Antibody Fv design against a Tissierellia bacterium ribosomal protein eL8/eL30/eS12/Gadd45 domain-containing protein

Target sequence: MDKALTLLGFARKAGNIVSGTEALQDALMKKQIHFLYIAHDCSQASLRQLLRQATNIPMTMHYSRDELAQATGMRPRNAYGVTNRKMALAMAQEMEQGGKSVGKNTSL

Starting heavy (HC) and light (LC) chains, each numbered sequentially: VH: EVKLVESGGGLVQPGGSLKLSCATSGFTVNDHWMYWVRQNSEKRLEWVAFIAKKTDVKFYADIVKGRFTISRDNAKNTLYLQMSRLKSEDTAMYYCTRGVEMPISPDSDVLVMADWGQGTLVTVSA VL: DIQMTQTTSSLSASLGDRVTISCRASQDVRKSLNWYQQKPDGTVKLLIFYANRLQSGVPSRFSGSGSGTDYSLTISNLEQEDIATYFCQQDLMIPYTFGGGTKLEIL

The predicted pose of the binder on its target:
């Protein structure tokens, strides 16, 4: 099993996930999100909106909406934000060790 | 004037590697979504990869995942495609494209592959 | 993934004619549909975006229409320079996909 997806499932069980457009927007503004899973099959408009708000947050687009929904047991969503810093660091490490890309939106 | 010029194509054996470049001018490469699109011998166009503006967020077509890497060098205003473990089905003309955000209403825009380079040919042959 | 189909691969017409090229998506693309022109030398140019929006610098004899799964490109008053292959492409969601192209020849 994919370890980064397993870590997302653990984050869900520990209550360390935010999803849904308004809830995720609020958490991003409050700087509570430390890693972001974005479904690679979300709409282009949704992706662009998320990237405008997710400054200096590591993120991955490796997984589909269905894969993310299965891993969390949650409703299918375009994105899931991880609120625990230690879990977010572990997720970023797993993505890099697995050769999967991790992006970060940096402000200039 | 917006320009995109691809280079680095050539003849390579299966299993080989090649790095494509897309030199750009007339815009800042980091300010735009950038793409690689390829056209095979049957003239089918196939999206290969993108890199999002201002980030390292990247995505690849399934058939190139793990073998290709898109990147940019902001100092040189250049986009790259590092290709490895090349296969005969990777034979194609490779185009670099610039994504442009186009308004469609006062509150909405779309992201479109608006500007294309001339392409660089990659041939993978035993 | 969203599949894009152009059932007509080749089309012949005369100068001054009006032609329509069709494109069908495997699911609703909500007008996130673009048209590209590829000249015989391989040069690719955006013509239409968001189903019916004319790109800057493109002659007004080009127009786009459609919604849902069915889209078309219309070229009125054909000119010699319109010899090209025309591709539709959806950009609603990743992975982005192209139709197989329609080659236009002028008799």

All structures and binding effects here are predictions from modelled interfaces, not measurements.

Trial 1 combines HC N30I/L111Y with LC M93K/I94N, and predicted affinity falls far below that of the starting design. Before the changes, HC L111 packs against target Q44 and R48 and hydrogen-bonds to Q44 through its backbone. LC M93 and I94 rest on target D41 and H40, and HC N30 grazes target L108. The variant has no reliable pose, so no single change can be blamed.

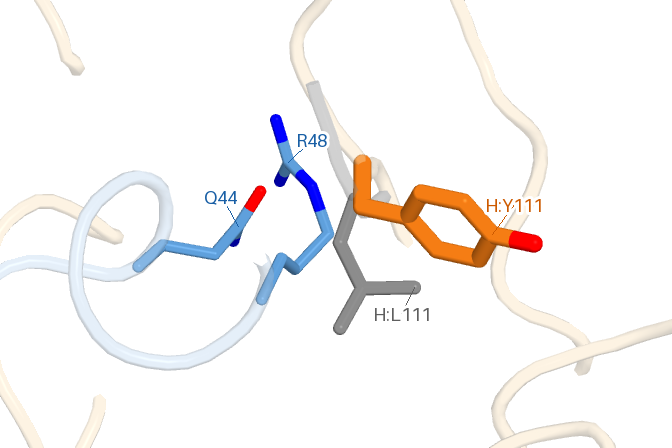
HC L111Y beside target Q44 and R48, with the old side chain gray, the new one orange and target residues blue. Here and below, any dashes link polar atoms that lie close in one sampled model; some don't hold up in repeat predictions, and the text doesn't count them.

Trial 2, HC K54R/E101L with LC D91S/I94S, is predicted to be strongly affinity-lowering. HC E101 forms salt bridges with target R48 and R52, which leucine cannot do. That is a plausible cost, but the variant yields no trustworthy pose to check it against. The other changes involve LC D91, whose backbone bonds to target Q44, LC I94 on target H40, and HC K54 near target N105 and T106.

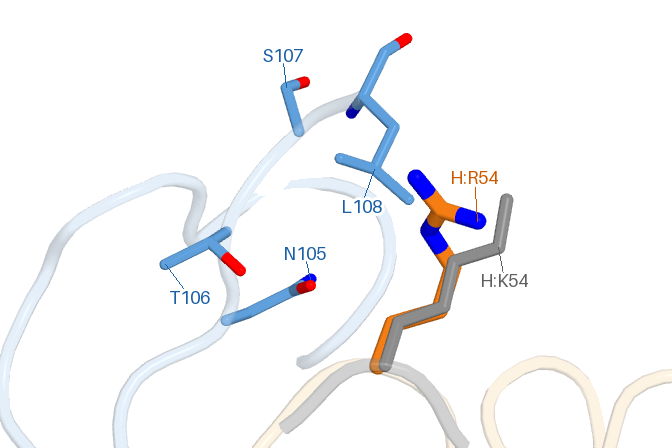
HC K54R, laid onto the earlier design's pose, with target N105, T106, S107 and L108.

Trial 3 makes HC D56F/L111E and LC D91L/M93H, and in silico its affinity declines. HC F56 gains a backbone hydrogen bond with target K104, and LC H93 still packs on target D41. However, HC E111 and LC L91 lose the backbone bonds their predecessors make to target Q44. New contacts to Q44 from HC W33 and Y35 apparently do not compensate.

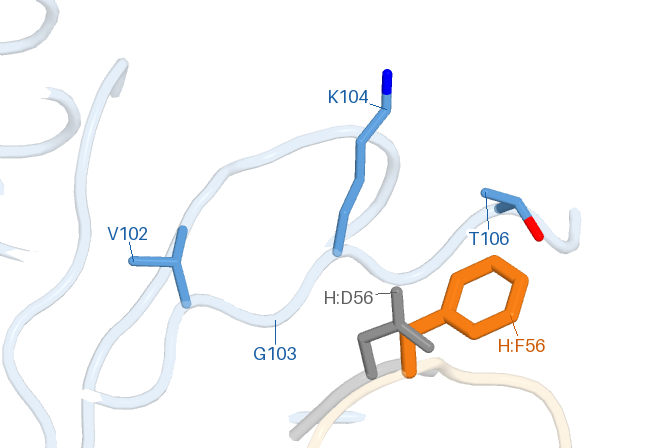
HC D56F with target V102, G103, K104 and T106.

Trial 4, HC T55D/F59Q/L111H with LC M93R, is expected to weaken binding greatly. All four original residues pack on the target: HC T55 on N105, HC F59 on H40, HC L111 on Q44 and R48, and LC M93 on D41. Putting more polar side chains at all of them may undermine that packing, though no dependable pose emerges. The starting design remains the working design.

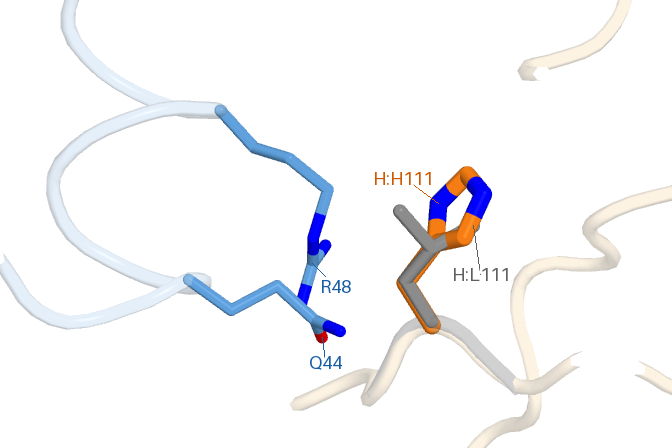
HC L111H, laid onto the earlier design's pose, with target Q44 and R48.

Trial 5 is HC K54G alone, with no real departure in predicted affinity. The CDR-H2 lysine only brushes target N105 and T106, while the glycine makes a backbone hydrogen bond with T106. The side chain seems dispensable, but the new bond brings no clear gain, and K54 stays.

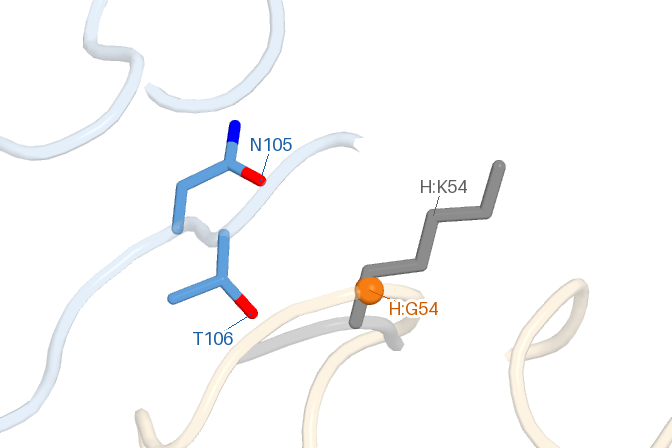
HC K54G with target N105 and T106.

Trial 6, HC D56T, is predicted to be affinity-enhancing. The aspartate in CDR-H2 sits loosely against target loop residues V102, G103 and K104. Threonine bonds to the K104 backbone through both its own backbone and its side chain. Its hydroxyl can donate a hydrogen bond, which a charged aspartate cannot, and this probably suits an exposed stretch of main chain. T56 enters the working design.

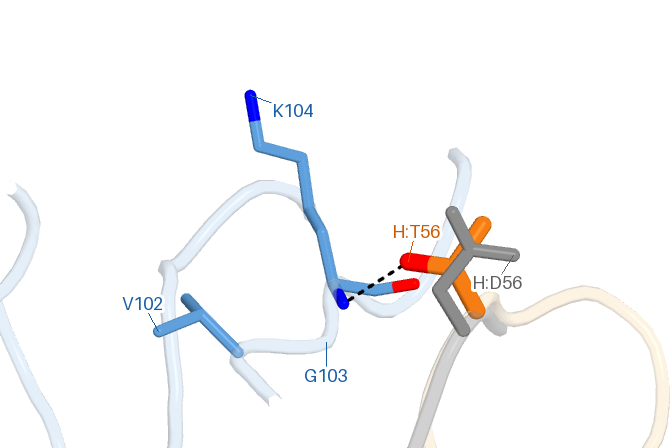
HC D56T with target V102, G103 and K104.

Trial 7 makes HC K54G/T56D/K58I and LC R30K, and modelled affinity drops relative to the working design. HC D56 keeps the backbone bond with target K104 but lacks the side-chain bond. HC G54 loses the backbone bond that K54 now makes with target T106. HC position 58 stays in light contact with target S101, and LC position 30 loses its faint touch on target S43. Given trials 5 and 6, undoing T56 is the likeliest cause.

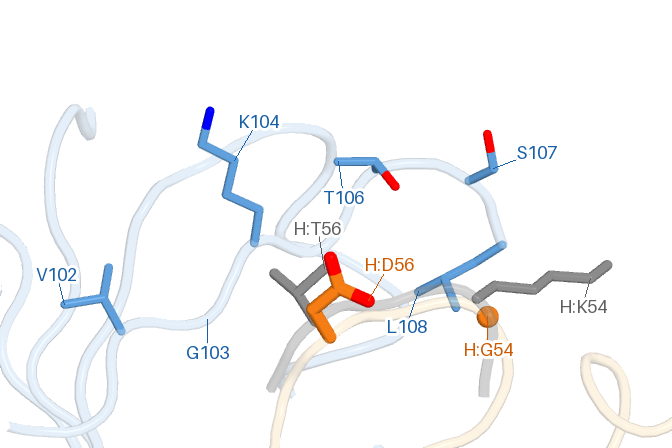
HC K54G/T56D with target V102, G103, K104, T106, S107 and L108.

Trial 8, LC M93I, is expected to leave binding about as it is. In the working design this CDR-L3 methionine only skims target D41 through Q44, and isoleucine skims D41 through S43. Exchanging hydrophobic side chains probably matters little in so loose a contact, and M93 is retained.

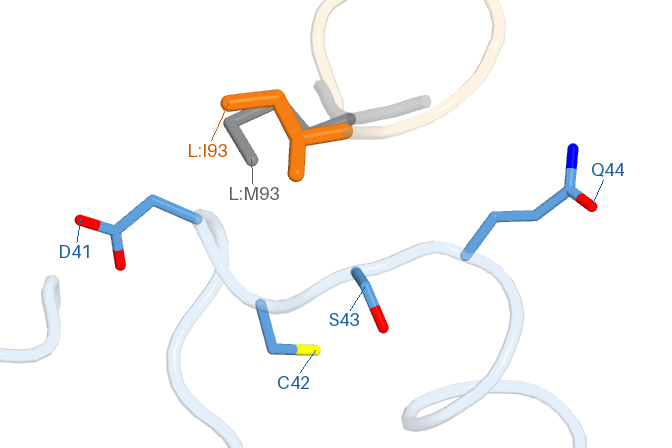
LC M93I with target D41, C42, S43 and Q44.

Trial 9 is LC I94T, and predicted affinity improves. The isoleucine now makes only marginal contact with target H40 and M61, whereas threonine hydrogen-bonds to the H40 backbone. Threonine keeps the branched shape and adds a hydroxyl, which likely makes better use of this loop's polar main chain. T94 is carried forward.

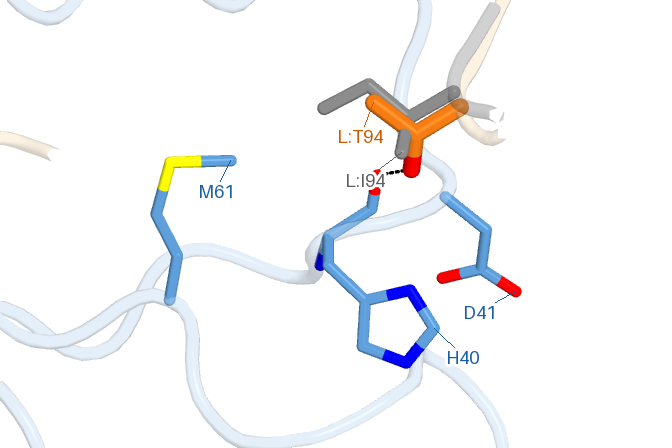
LC I94T with target H40, D41 and M61.

Trial 10, HC F50L/T56W/L111V with LC M93I, is predicted to be sharply affinity-lowering. It shrinks HC F50, which packs on target M61, and HC L111, which packs on target Q44 and R48. It also replaces the hydroxyl that bonds to target K104 with a bulky ring. No convincing pose is found. Since LC M93I was neutral alone, the HC changes are the likelier culprits.

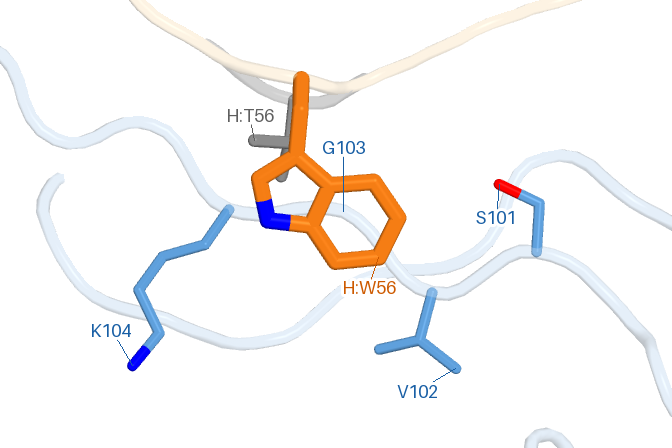
HC T56W, laid onto the earlier design's pose, with target S101, V102, G103 and K104.

Trial 11 joins HC F59W to LC D91S/L92D/Y96A, and in silico affinity rises. The larger HC W59 ring extends packing from target H40 and M61 to H62. LC D92 preserves the backbone bond with target Q44, while LC S91 and HC L111 lose theirs and LC A96 gives up a slight touch on it. HC N30 and T55 gain bonds to target T106, and HC E101 packs on target R48. The broader aromatic contact may help, but no change is isolated, and all four join the working design.

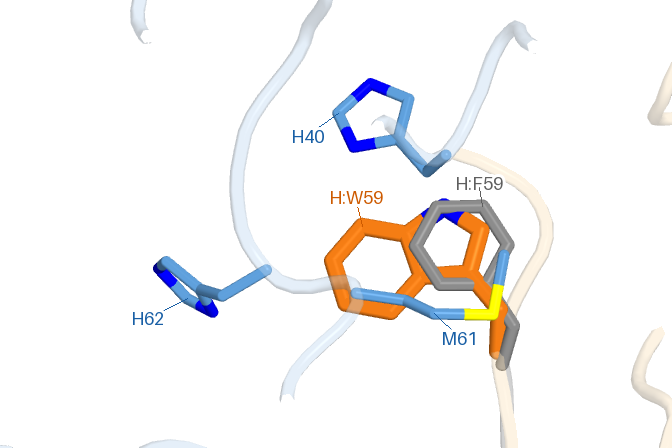
HC F59W with target H40, M61 and H62.

Trial 12 applies HC K54G to this working design and is expected to leave binding essentially unchanged. Glycine keeps the backbone-to-backbone bond with target T106 but loses a further backbone bond to that residue, while HC V57 gains packing on target L51. Position 54 appears to work mainly through its main chain. The change is not kept.

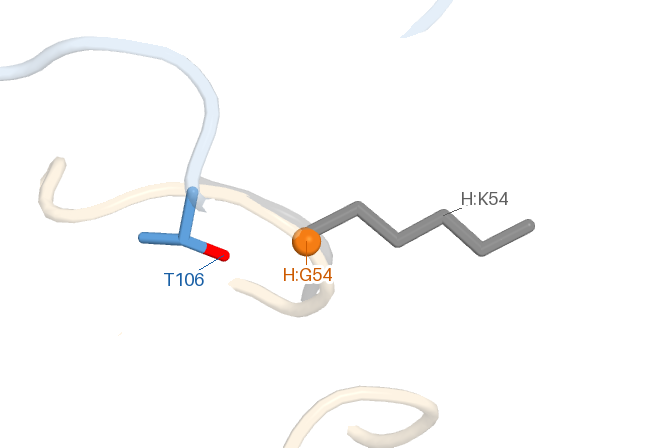
HC K54G with target T106.

Trial 13 is HC V110Y, and predicted affinity declines. Valine and tyrosine at this CDR-H3 position both make only glancing contact with target R48. Elsewhere, HC V57 gains packing on target L51, and HC N30 and T55 lose their bonds to target T106. The ring adds bulk without a new contact of its own, but the contacts do not clearly explain the decline.

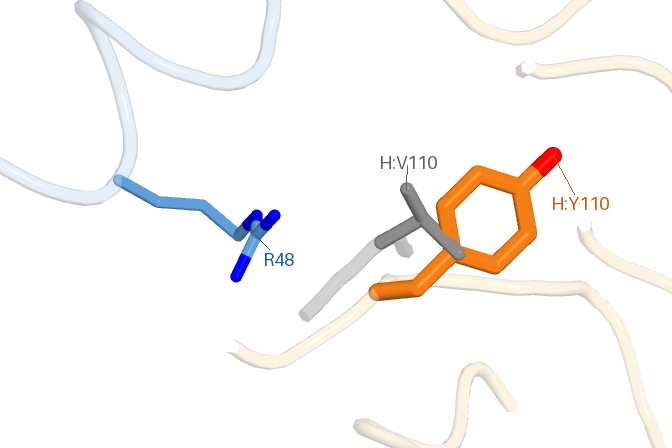
HC V110Y with target R48.

Trial 14, HC M113E, is predicted to be affinity-enhancing. Neither side chain at this CDR-H3 position holds a steady target contact. HC V57 gains packing on target L51 and K104, and HC W59 bonds to the target H40 backbone while leaving H62. The HC N30 and T55 bonds to target T106 disappear. The effect is presumably indirect, perhaps through loop shape or charge, and E113 is kept.

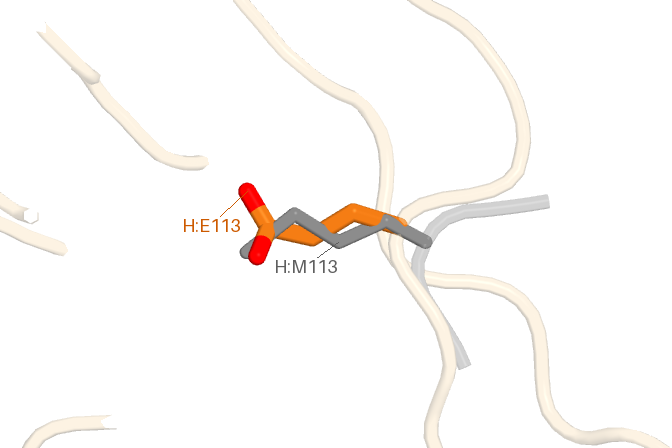
HC M113E, with no target residue close enough to be drawn.

The best design overall carries HC D56T/F59W/M113E and LC D91S/L92D/I94T/Y96A. Its modelled interface is confident, and its predicted binding is far better than that of the starting design.

Its sequence is: VH: EVKLVESGGGLVQPGGSLKLSCATSGFTVNDHWMYWVRQNSEKRLEWVAFIAKKTTVKWYADIVKGRFTISRDNAKNTLYLQMSRLKSEDTAMYYCTRGVEMPISPDSDVLVEADWGQGTLVTVSA VL: DIQMTQTTSSLSASLGDRVTISCRASQDVRKSLNWYQQKPDGTVKLLIFYANRLQSGVPSRFSGSGSGTDYSLTISNLEQEDIATYFCQQSDMTPATFGGGTKLEIL

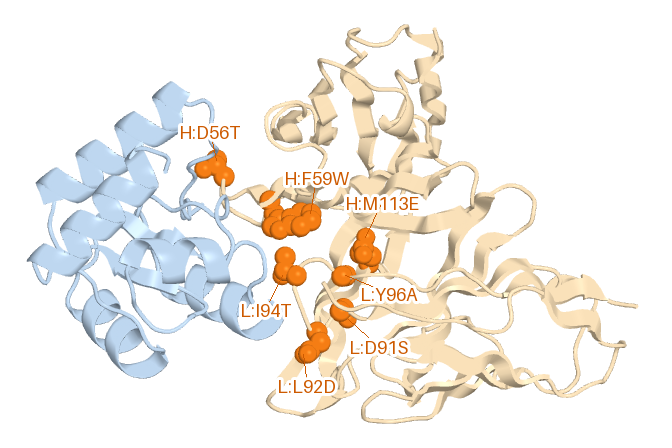
The whole final complex, with the target pale blue, the binder pale orange and side chains that differ from the start as orange spheres.

The predictions favor hydrophobic packing on the target's L47, L51, M59 and M61, supplied by HC W33, F50 and V57, with a large aromatic at HC 59 against target H40 and M61. Target R48 is met by the acidic HC E101 and D109 and by packing from HC L111. These contacts persist in the best design, though none was tested alone.

The clearest preference is for threonine facing the target's loop backbone. HC T56 bonds to target K104, and LC T94, which first bonds to target H40, ends up bonding to C42. Binder backbone does much of the rest, with LC 91 to 93 holding target Q44 and HC 54 holding target T106. In the models, HC 54 tolerates glycine and LC 93 tolerates isoleucine, while glutamate at HC 113 helps without a steady contact.

The predictions disfavor aspartate at HC 56 and tyrosine at HC 110. Replacing HC L111 or E101 also calls for caution: every variant that does so is predicted to bind worse, although each carries other changes too.